# Shaping a minibinder against ZapC

This site on ZapC, a cell division protein from Ferrimonas, posed a mixed chemical problem. A strand edge offered backbone hydrogen bonds, which demand precise geometry. Beside it lay aromatic and aliphatic side chains, bordered by acidic loops, so a partner had to cover a greasy surface while accommodating negative charge.

Target sequence: MYITPEPCWAWMYHHDEDKLALELGEDWLFLSPFSARHLIPDSLHGAAFSAQHADYYNDVLDRLRKQLPNSAPEVVQIALNLTAAHFFSLPMMPKSWFFQTSAHIAYACNGKLVELDTGSERARFAVVDGGEQSSLLMLLEQSLALGNKKTMKQFELIKVMNDRLSPCQSLKHRRIVAA

Starting binder, 65 residues: LKEFLDENFPETFKVAKRLTKFLREYREAKARGENGFDMRDVRRAQAILKILKKHLKEYGFVNTQ

Co-folded model of the target and the binder:
């Protein structure tokens, strides 16, 4: 089973952890990985869990549970982190140069799984926001080396142009090598 | 929420409840100046409870009590 939004759900900033959290009621919080440095100022003031937040959460949860073999707690964590990122992350510039272009440009929709290819490895991401030219993505793997000793950790965000996205589980796609 | 946690972490949630009760009884007895607890059991309960809380936190769930 999965948890669904309730009237008691409310965003709050957990100062001791220095992260955005969601009050779930019954003396429980959900703790996101996002610190105020990466979030809009509204995250520090607390916010209701609005109908728009619930619509987004339910949409991505439904899409994720159909695509992921993960346990219900893992899928909920991903869905809540996507929701936090969607509504509270600061605008980001694309950083597409870490990734190779894809022969099969996919349309990104919120909560869809996509893969990016560094040239050395492929990694799964969930779409936070799909734009016409670029998409905000959240890493699902435990880590991803980007090169130049840069590493992404699980749930970290990156924005890339849509020509870097490929479908998940496309086992036999030929890699397009940038000249 | 309690039903979700109990369904998905049944051993964790059940054991955490039992250990929390055990540690509460220890603290109450200690406050009364009573001795009747094996400190090996107390330390083991504290260590196990810390592990169980860390496990839940890996999924983002934190109890506020």
């Amino acid at each position: 089973m999965y948890i669904t939004p309730e009237p008691c759900w409310a965003w709050m900033y957990h100062h001791d952890e220095d992260k955005l959290a969601l009050e779930l009621g019954e003396d429980w919080l959900f703790l996101s990985p996002f610190s105020a440095r990466h979030l809009i100022p509204d995250s520090l003031h607390g916010a209701a869990f609005s109908a728009q937040h619930a619509d987004y959460y339910n949409d991505v949860l439904d899409r994720l549970r159909k695509q992921l073999p993960n346990s219900a707690p893992e899928v909920v964590q991903i869905a809540l982190n996507l929701t936090a990122a969607h509504f509270f992350s600061l605008p980001m510039m694309p950083k597409s140069w870490f990734f190779q272009t894809s022969a099969h440009i996919a349309y990104a929709c919120n909560g869809k799984l996509v893969e990016l290819d560094t040239g050395s490895e492929r990694a799964r991401f969930a779409v936070v926001d799909g734009g016409e030219q670029s998409s905000l993505l959240m890493l699902l793997e435990q880590s991803l080396a980007l090169g130049n000793k840069k590493t992404m950790k699980q749930f970290e965000l990156i924005k890339v142009m849509n020509d870097r996205l490929s479908p998940c589980q496309s086992l036999k796609h030929r890699r397009i090598v940038a000249a | 929420l309690k039903e979700f946690l109990d369904e998905n972490f049944p051993e964790t949630f059940k054991v955490a409840k039992r250990l929390t009760k055990f540690l509460r009884e220890y603290r109450e007895a200690k406050a009364r100046g009573e001795n009747g607890f094996d400190m090996r059991d107390v330390r083991r309960a504290q260590a196990i409870l810390k592990i169980l809380k860390k496990h839940l936190k890996e999924y983002g769930f934190v109890n506020t009590q």

All the complexes described here were modeled, so the structures and binding outcomes are predictions, not measurements. Each trial applied one or more mutations to the incumbent, the best design so far, and was judged against it.

## Trial 1: E7L, Y59K and T64V

Binder Glu7, in the first helix, touched target Met1, and Tyr59, in the third, lay against target Pro73 and Glu74. Binder loop residue Thr64 hydrogen-bonded to target Asp27 and touched Leu29.

By the model, the triple mutant was about as likely to bind, and the starting design stayed. In a shifted pose, Leu7 only grazed Met1, while Lys59 kept the tyrosine's partners. Val64, lacking a hydroxyl, lost the side-chain hydrogen bond but kept the backbone one. New contacts from binder Asp6 and Phe9 may have offset the losses.

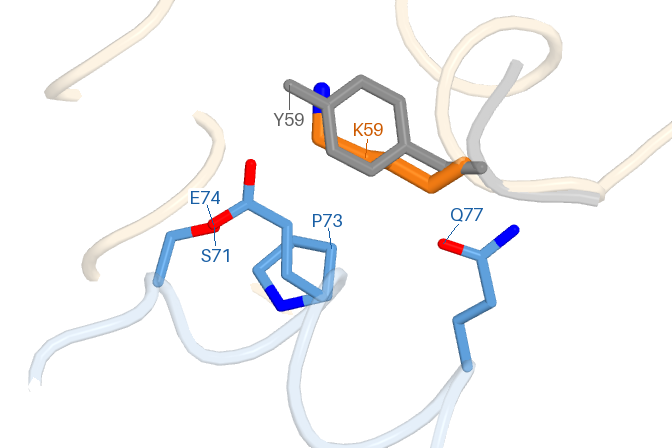
Y59K near target Ser71, Pro73, Glu74 and Gln77, with the old side chain gray, the new one orange and target residues blue. Here and below, any dashes link polar atoms that lie close in one sampled model; only those that persist from model to model count as bonds in the text.

## Trial 2: F61D

Phe61, on the binder's strand, rested against target Leu24 and Trp28. Replacing it with aspartate was expected neither to help nor to hurt, and the mutation was not kept. Asp61 had no lasting contact, and the binder took a different pose, so the tie did not show that the original site tolerated a charge.

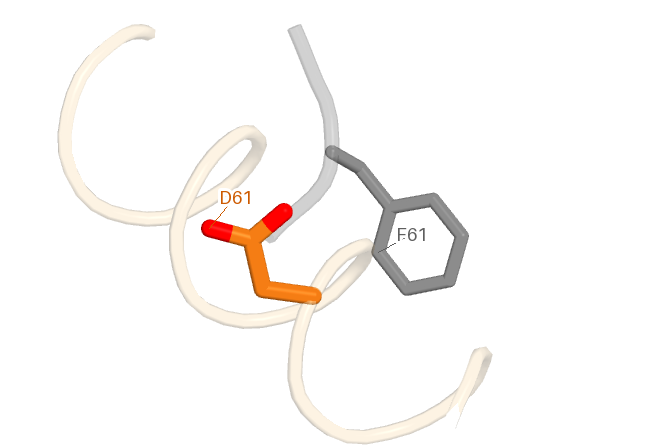
F61D, with the old binder laid onto the new pose.

## Trial 3: G60Y

Gly60, in the loop before the binder's strand, made a backbone hydrogen bond with target Leu31. With tyrosine there, the design was far less likely to bind, by the model, and was discarded. No reliable pose emerged. A bulky ring may not have fitted where the two backbones came so close.

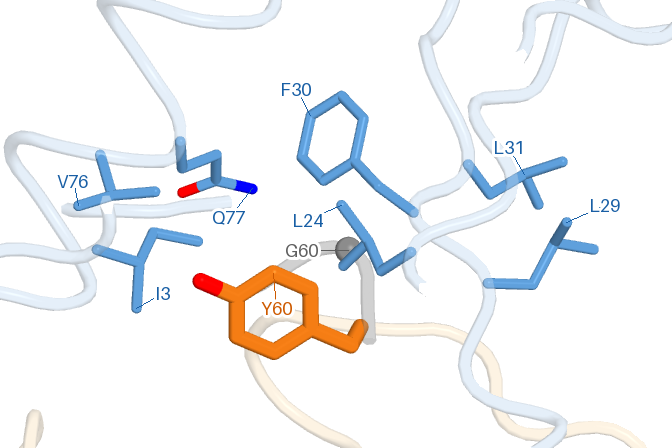
G60Y among target residues including Leu29, Phe30, Leu31 and Gln77.

## Trial 4: L56R, K57E and E58K

In the binder's third helix, Leu56 touched target Trp28, Lys57 formed a salt bridge with target Glu17, and the backbone of Glu58 hydrogen-bonded to target Gln77.

Together the mutations were expected to hurt, so the incumbent stood. Arg56 still reached Trp28 and Lys58 kept the backbone bond, but Glu57 had no stable partner. Reversing a charge that had paired with Glu17 was a plausible cost, although that mutation was not tested alone.

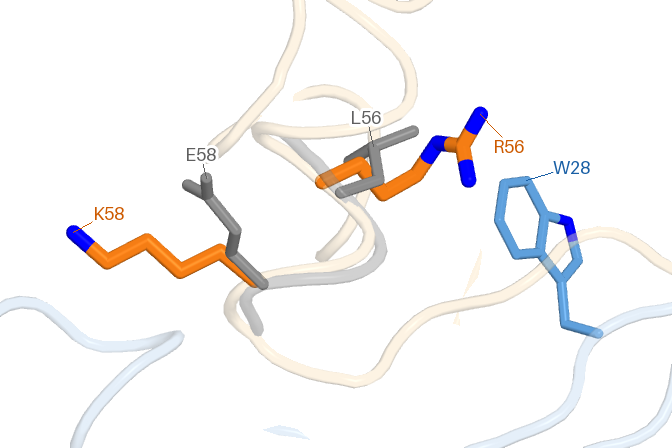
E58K and L56R, with target Trp28.

## Trial 5: E58L

Binder Glu58, whose backbone bonded to target Gln77, next became leucine. The modeled likelihood of binding hardly moved, and glutamate stayed. Leu58 made the same bond, as lysine had, which suggested that this contact depended little on the side chain.

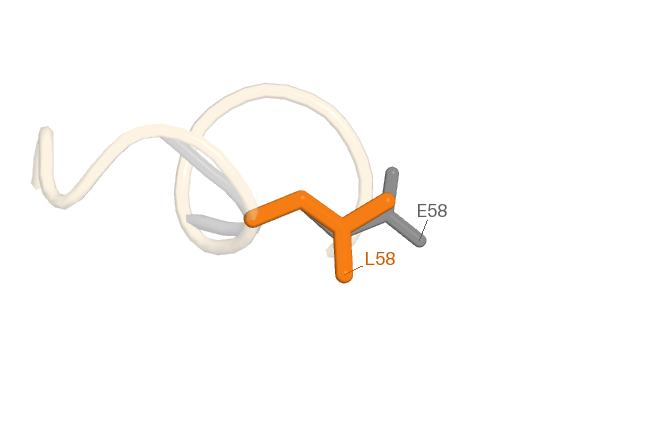
E58L, with no target residue close enough to draw.

## Trial 6: M39E

Met39, in the binder's third helix, had no persistent contact with the target. Glutamate there left the design about as likely to bind, by the model, and was not adopted. Glu39 found no partner either, so the position probably lay outside the interface.

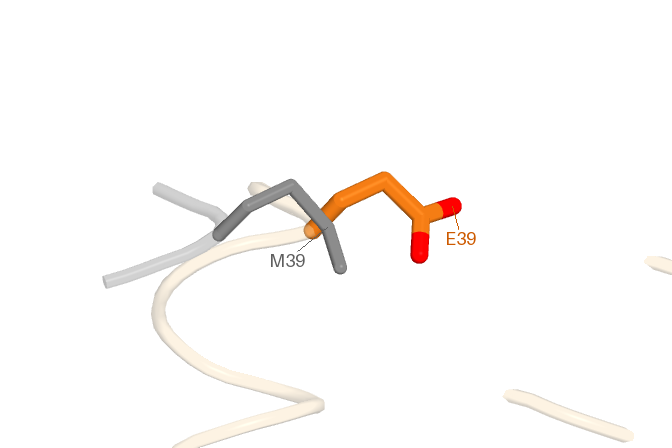
M39E, with no target residue within drawing range.

## Trial 7: F61W

Binder Phe61, the strand residue against target Leu24 and Trp28, was enlarged to tryptophan. This mutation was expected to hurt and was dropped. Trp61 kept those partners and also reached target Ile3, Leu29 and Phe30, so the contacts alone did not explain the decline. The larger ring may have fitted only with strain.

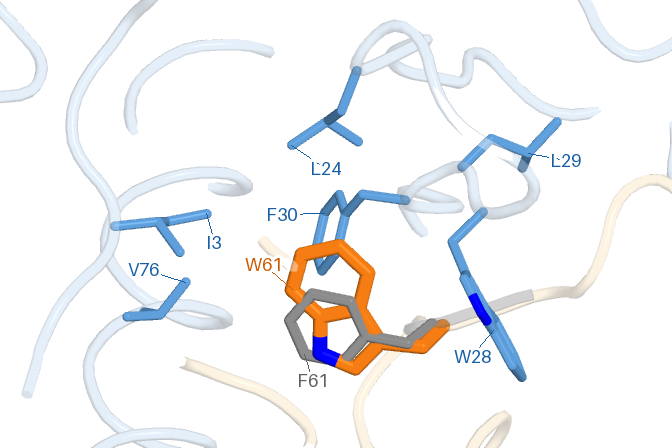
F61W among target Ile3, Leu24, Trp28, Leu29, Phe30 and Val76.

## Trial 8: V62K

Val62, on the binder's strand, paired its backbone with target Leu29 and leaned on target Leu31. Lysine made the design more likely to bind, by the model, and V62K entered the incumbent.

Lys62 preserved the pairing and added a salt bridge to target Glu17. The pose shifted, bringing binder Asp6 against target Ser71 and Pro73, and binder Phe9 against target Ile3, while binder Leu1 and Glu3 lost contacts. The same exchanges had accompanied no gain in trial 1, which pointed to the charge pair as the likelier cause.

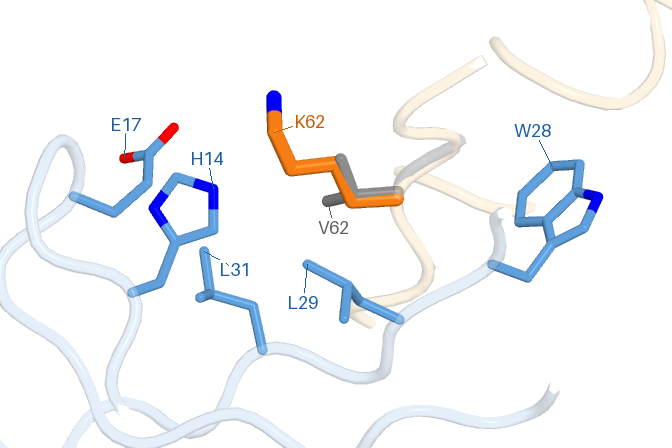
V62K with target His14, Glu17, Trp28, Leu29 and Leu31.

## Trial 9: F9I, L56Q and Y59Q

Phe9, in the binder's second helix, now nestled among target Ile3, Ala72, Pro73 and Val76. Binder Leu56 met target Trp28, and binder Tyr59 met target Pro73 and Glu74.

Replacing all three was expected to hurt greatly, and none of the mutations was kept. The binder adopted another pose, in which none of the new residues held a contact. Losing so much nonpolar surface probably undermined the interface, though the blame could not be divided.

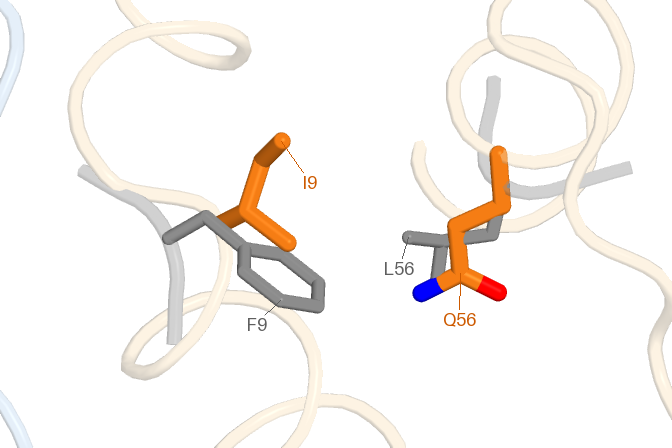
F9I and L56Q, with the old binder laid onto the new pose.

## Trial 10: N63F

Asn63, on the binder's strand, touched target Trp28. By the model, phenylalanine here made binding less likely, so the incumbent was unchanged. Phe63 contacted target Asp27 as well as Trp28, and binder Lys17 and Thr20 gained contacts nearby. These additions offered no clear explanation for the setback.

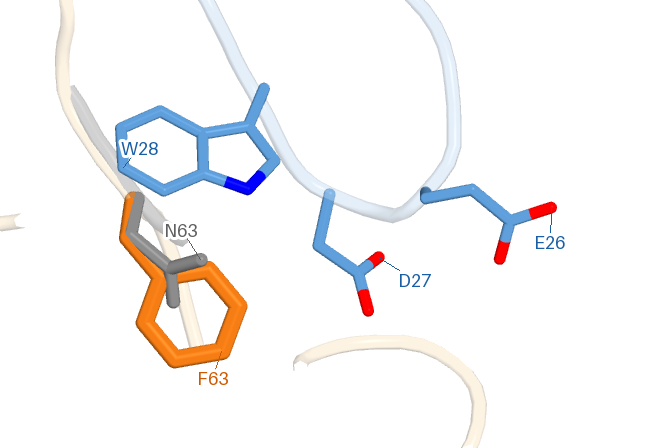
N63F beside target Glu26, Asp27 and Trp28.

## Trial 11: G60N

Binder Gly60, the backbone partner of target Leu31, became asparagine. The mutation was expected to hurt and was set aside. The binder lay in a different pose, with Asn60 making no consistent contact. In this sequence, the loop may have needed glycine's small size or flexibility to stay seated.

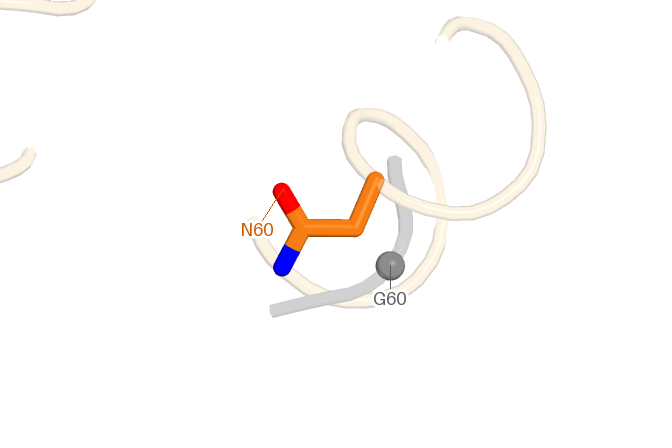
G60N, with the old binder superimposed on the new pose.

## Trial 12: T20S

Thr20, in the binder's second helix, touched target Asp27 and hydrogen-bonded to target Trp28. Serine was expected to make little difference, and threonine remained. Ser20 lost the Asp27 contact but kept the hydrogen bond, while small contacts appeared elsewhere. Threonine's extra methyl group therefore seemed dispensable.

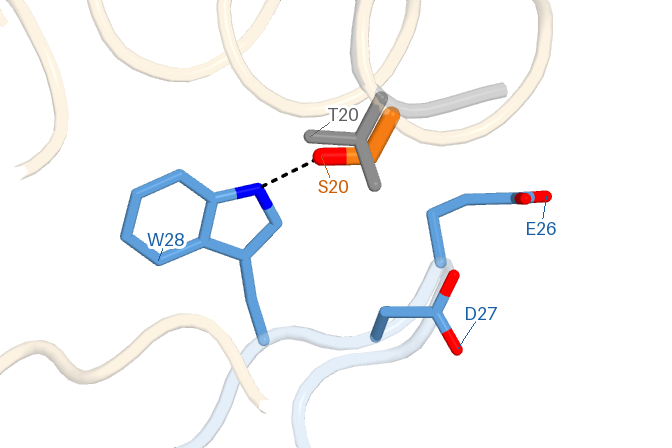
T20S near target Glu26, Asp27 and Trp28.

## Trial 13: G60Y

Tyrosine again replaced binder Gly60, opposite target Leu31, this time with Lys62 in the binder. The design was much less likely to bind, by the model, and was rejected. The pose changed and Tyr60 held no stable contact. The added salt bridge apparently could not compensate for a large ring at this position.

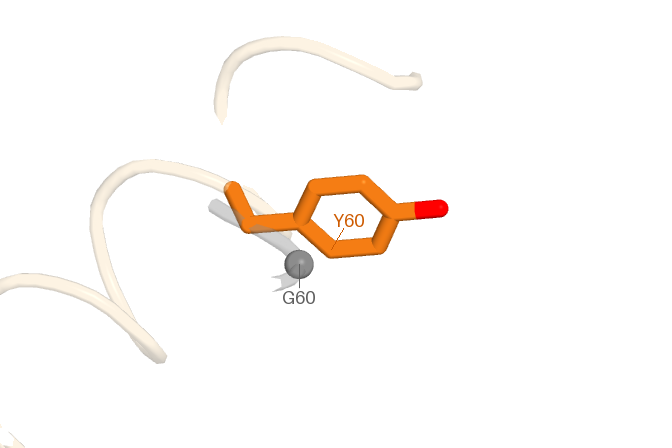
G60Y, with the old binder laid onto the new pose.

## Trial 14: F61K, K62L and T64F

Binder Phe61 sat among target Ile3, Leu24, Trp28 and Phe30. Binder Lys62 bonded to target Glu17 and Leu29, while binder Thr64 bonded to target Asp27 and touched Leu29.

This combination was expected to hurt severely, and the incumbent stayed. All three positions lost their contacts in a different pose. Putting charge into a greasy patch while removing a salt bridge and a hydroxyl probably overwhelmed the strand pairing, but no single cause was isolated.

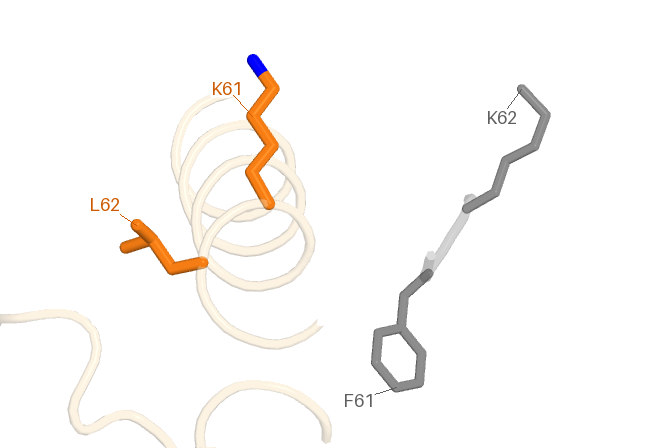
F61K and K62L, with the old binder overlaid on the new pose.

## Trial 15: P10A, G60N and N63F

Pro10, early in the binder's second helix, touched target Met1 and Tyr2. Binder Gly60 paired with target Leu31, and binder Asn63 lay against target Trp28.

By the model, the triple mutant was more likely to bind, and it became the incumbent. Ala10 formed a backbone hydrogen bond with Met1. Asn60 kept the Leu31 bond and rested against target Phe30 and Leu31, while Phe63 covered target Asp27 and Trp28.

G60N and N63F had each been unfavorable alone on the same incumbent, so context mattered. Alanine has the backbone NH that proline lacks, and its new bond may have steadied a pose that accommodated the other two. P10A was never tried alone, however, so the credit belonged to the combination.

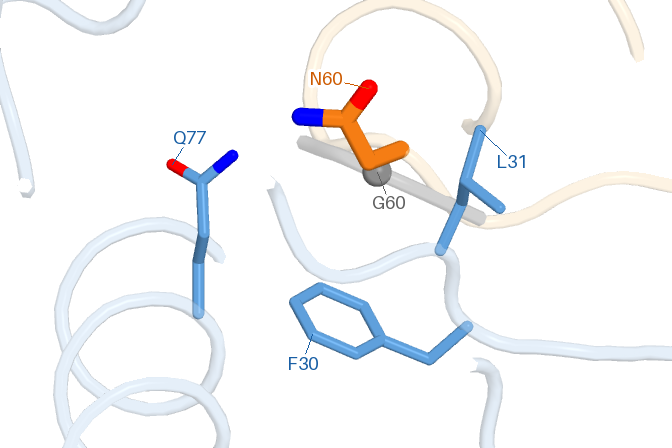
G60N beside target Phe30, Leu31 and Gln77.

## Trial 16: H55Y

His55, in the binder's third helix, had no regular partner on the target. Tyrosine was expected to help, and H55Y was carried forward. Tyr55 only brushed target Pro73, while binder Ala10 gained contact with target Tyr2 and binder Phe9 lost target Ala72. Such small changes did not readily explain the gain, which may have been indirect.

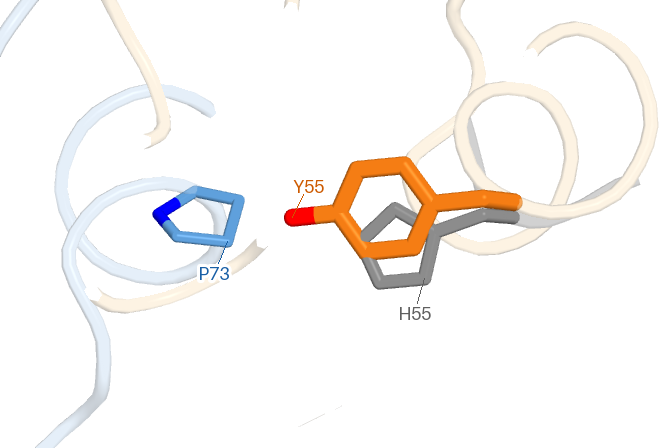
H55Y near target Pro73.

## Trial 17: K62V

Binder Lys62, which bridged to target Glu17, paired with Leu29 and touched Leu31, reverted to valine. The design was about as likely to bind, by the model, so lysine stayed. Val62 lost the salt bridge but kept the backbone bond and lay against both leucines. The charge pair seemed to matter less than in trial 8, perhaps because the intervening mutations now supported the pose.

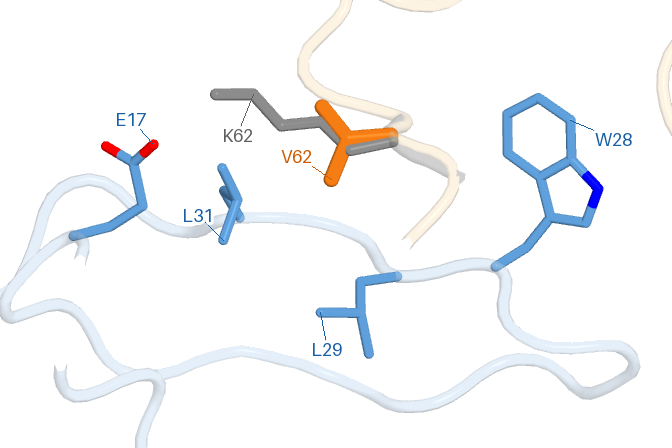
K62V with target Glu17, Trp28, Leu29 and Leu31.

## Trial 18: L56I

Binder Leu56, in the third helix against target Trp28, became its isomer isoleucine. The mutation was expected to hurt greatly and was not kept. Ile56 still touched Trp28, but binder Ala10 lost target Tyr2 and binder Phe61 lost target Leu80. Isoleucine branches nearer the backbone and may have disturbed the helix or its packing, although the contact changes were modest for so large a decline.

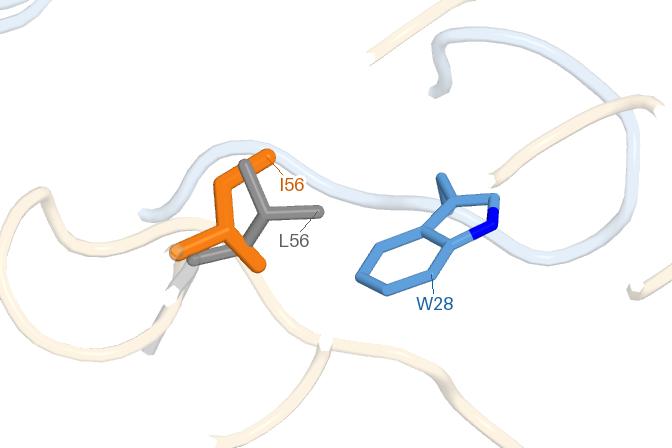
L56I beside target Trp28.

## What the predictions favor

The best design came from trial 16 and carried P10A, H55Y, G60N, V62K and N63F. By the model, it was far more likely to bind than the start, and its interface was predicted with confidence.

Final sequence: LKEFLDENFAETFKVAKRLTKFLREYREAKARGENGFDMRDVRRAQAILKILKKYLKEYNFKFTQ

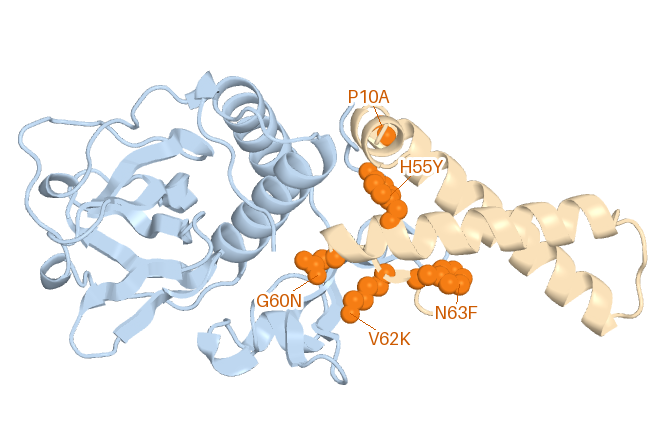
The final complex, with the target pale blue, the binder pale orange and side chains that differ from the start as orange spheres.

The predictions favored a binder that paired its backbone, through positions 60, 62 and 64, with target Leu31, Leu29 and Asp27. Nonpolar side chains surrounded this pairing: binder Phe61 against target Ile3, Leu24, Phe30 and Leu80, binder Leu56 and Phe13 against target Trp28, and binder Phe9 and Tyr59 around target Pro73. Tyrosine was also preferred to histidine at binder position 55.

At the acidic rim, the favored design placed binder Lys17, Arg24 and Lys62 opposite target Glu6, Glu26 and Glu17, although valine eventually served about as well at 62. Either threonine or serine suited binder position 20. Binder Asn60 and Phe63 were favored only together with Ala10.

The predictions argued against tyrosine at binder position 60, tryptophan at 61 and isoleucine at 56, and against stripping several nonpolar contacts at once. They favored side chains whose shape preserved the strand pairing and the packing around it, and added contact alone did not reliably help.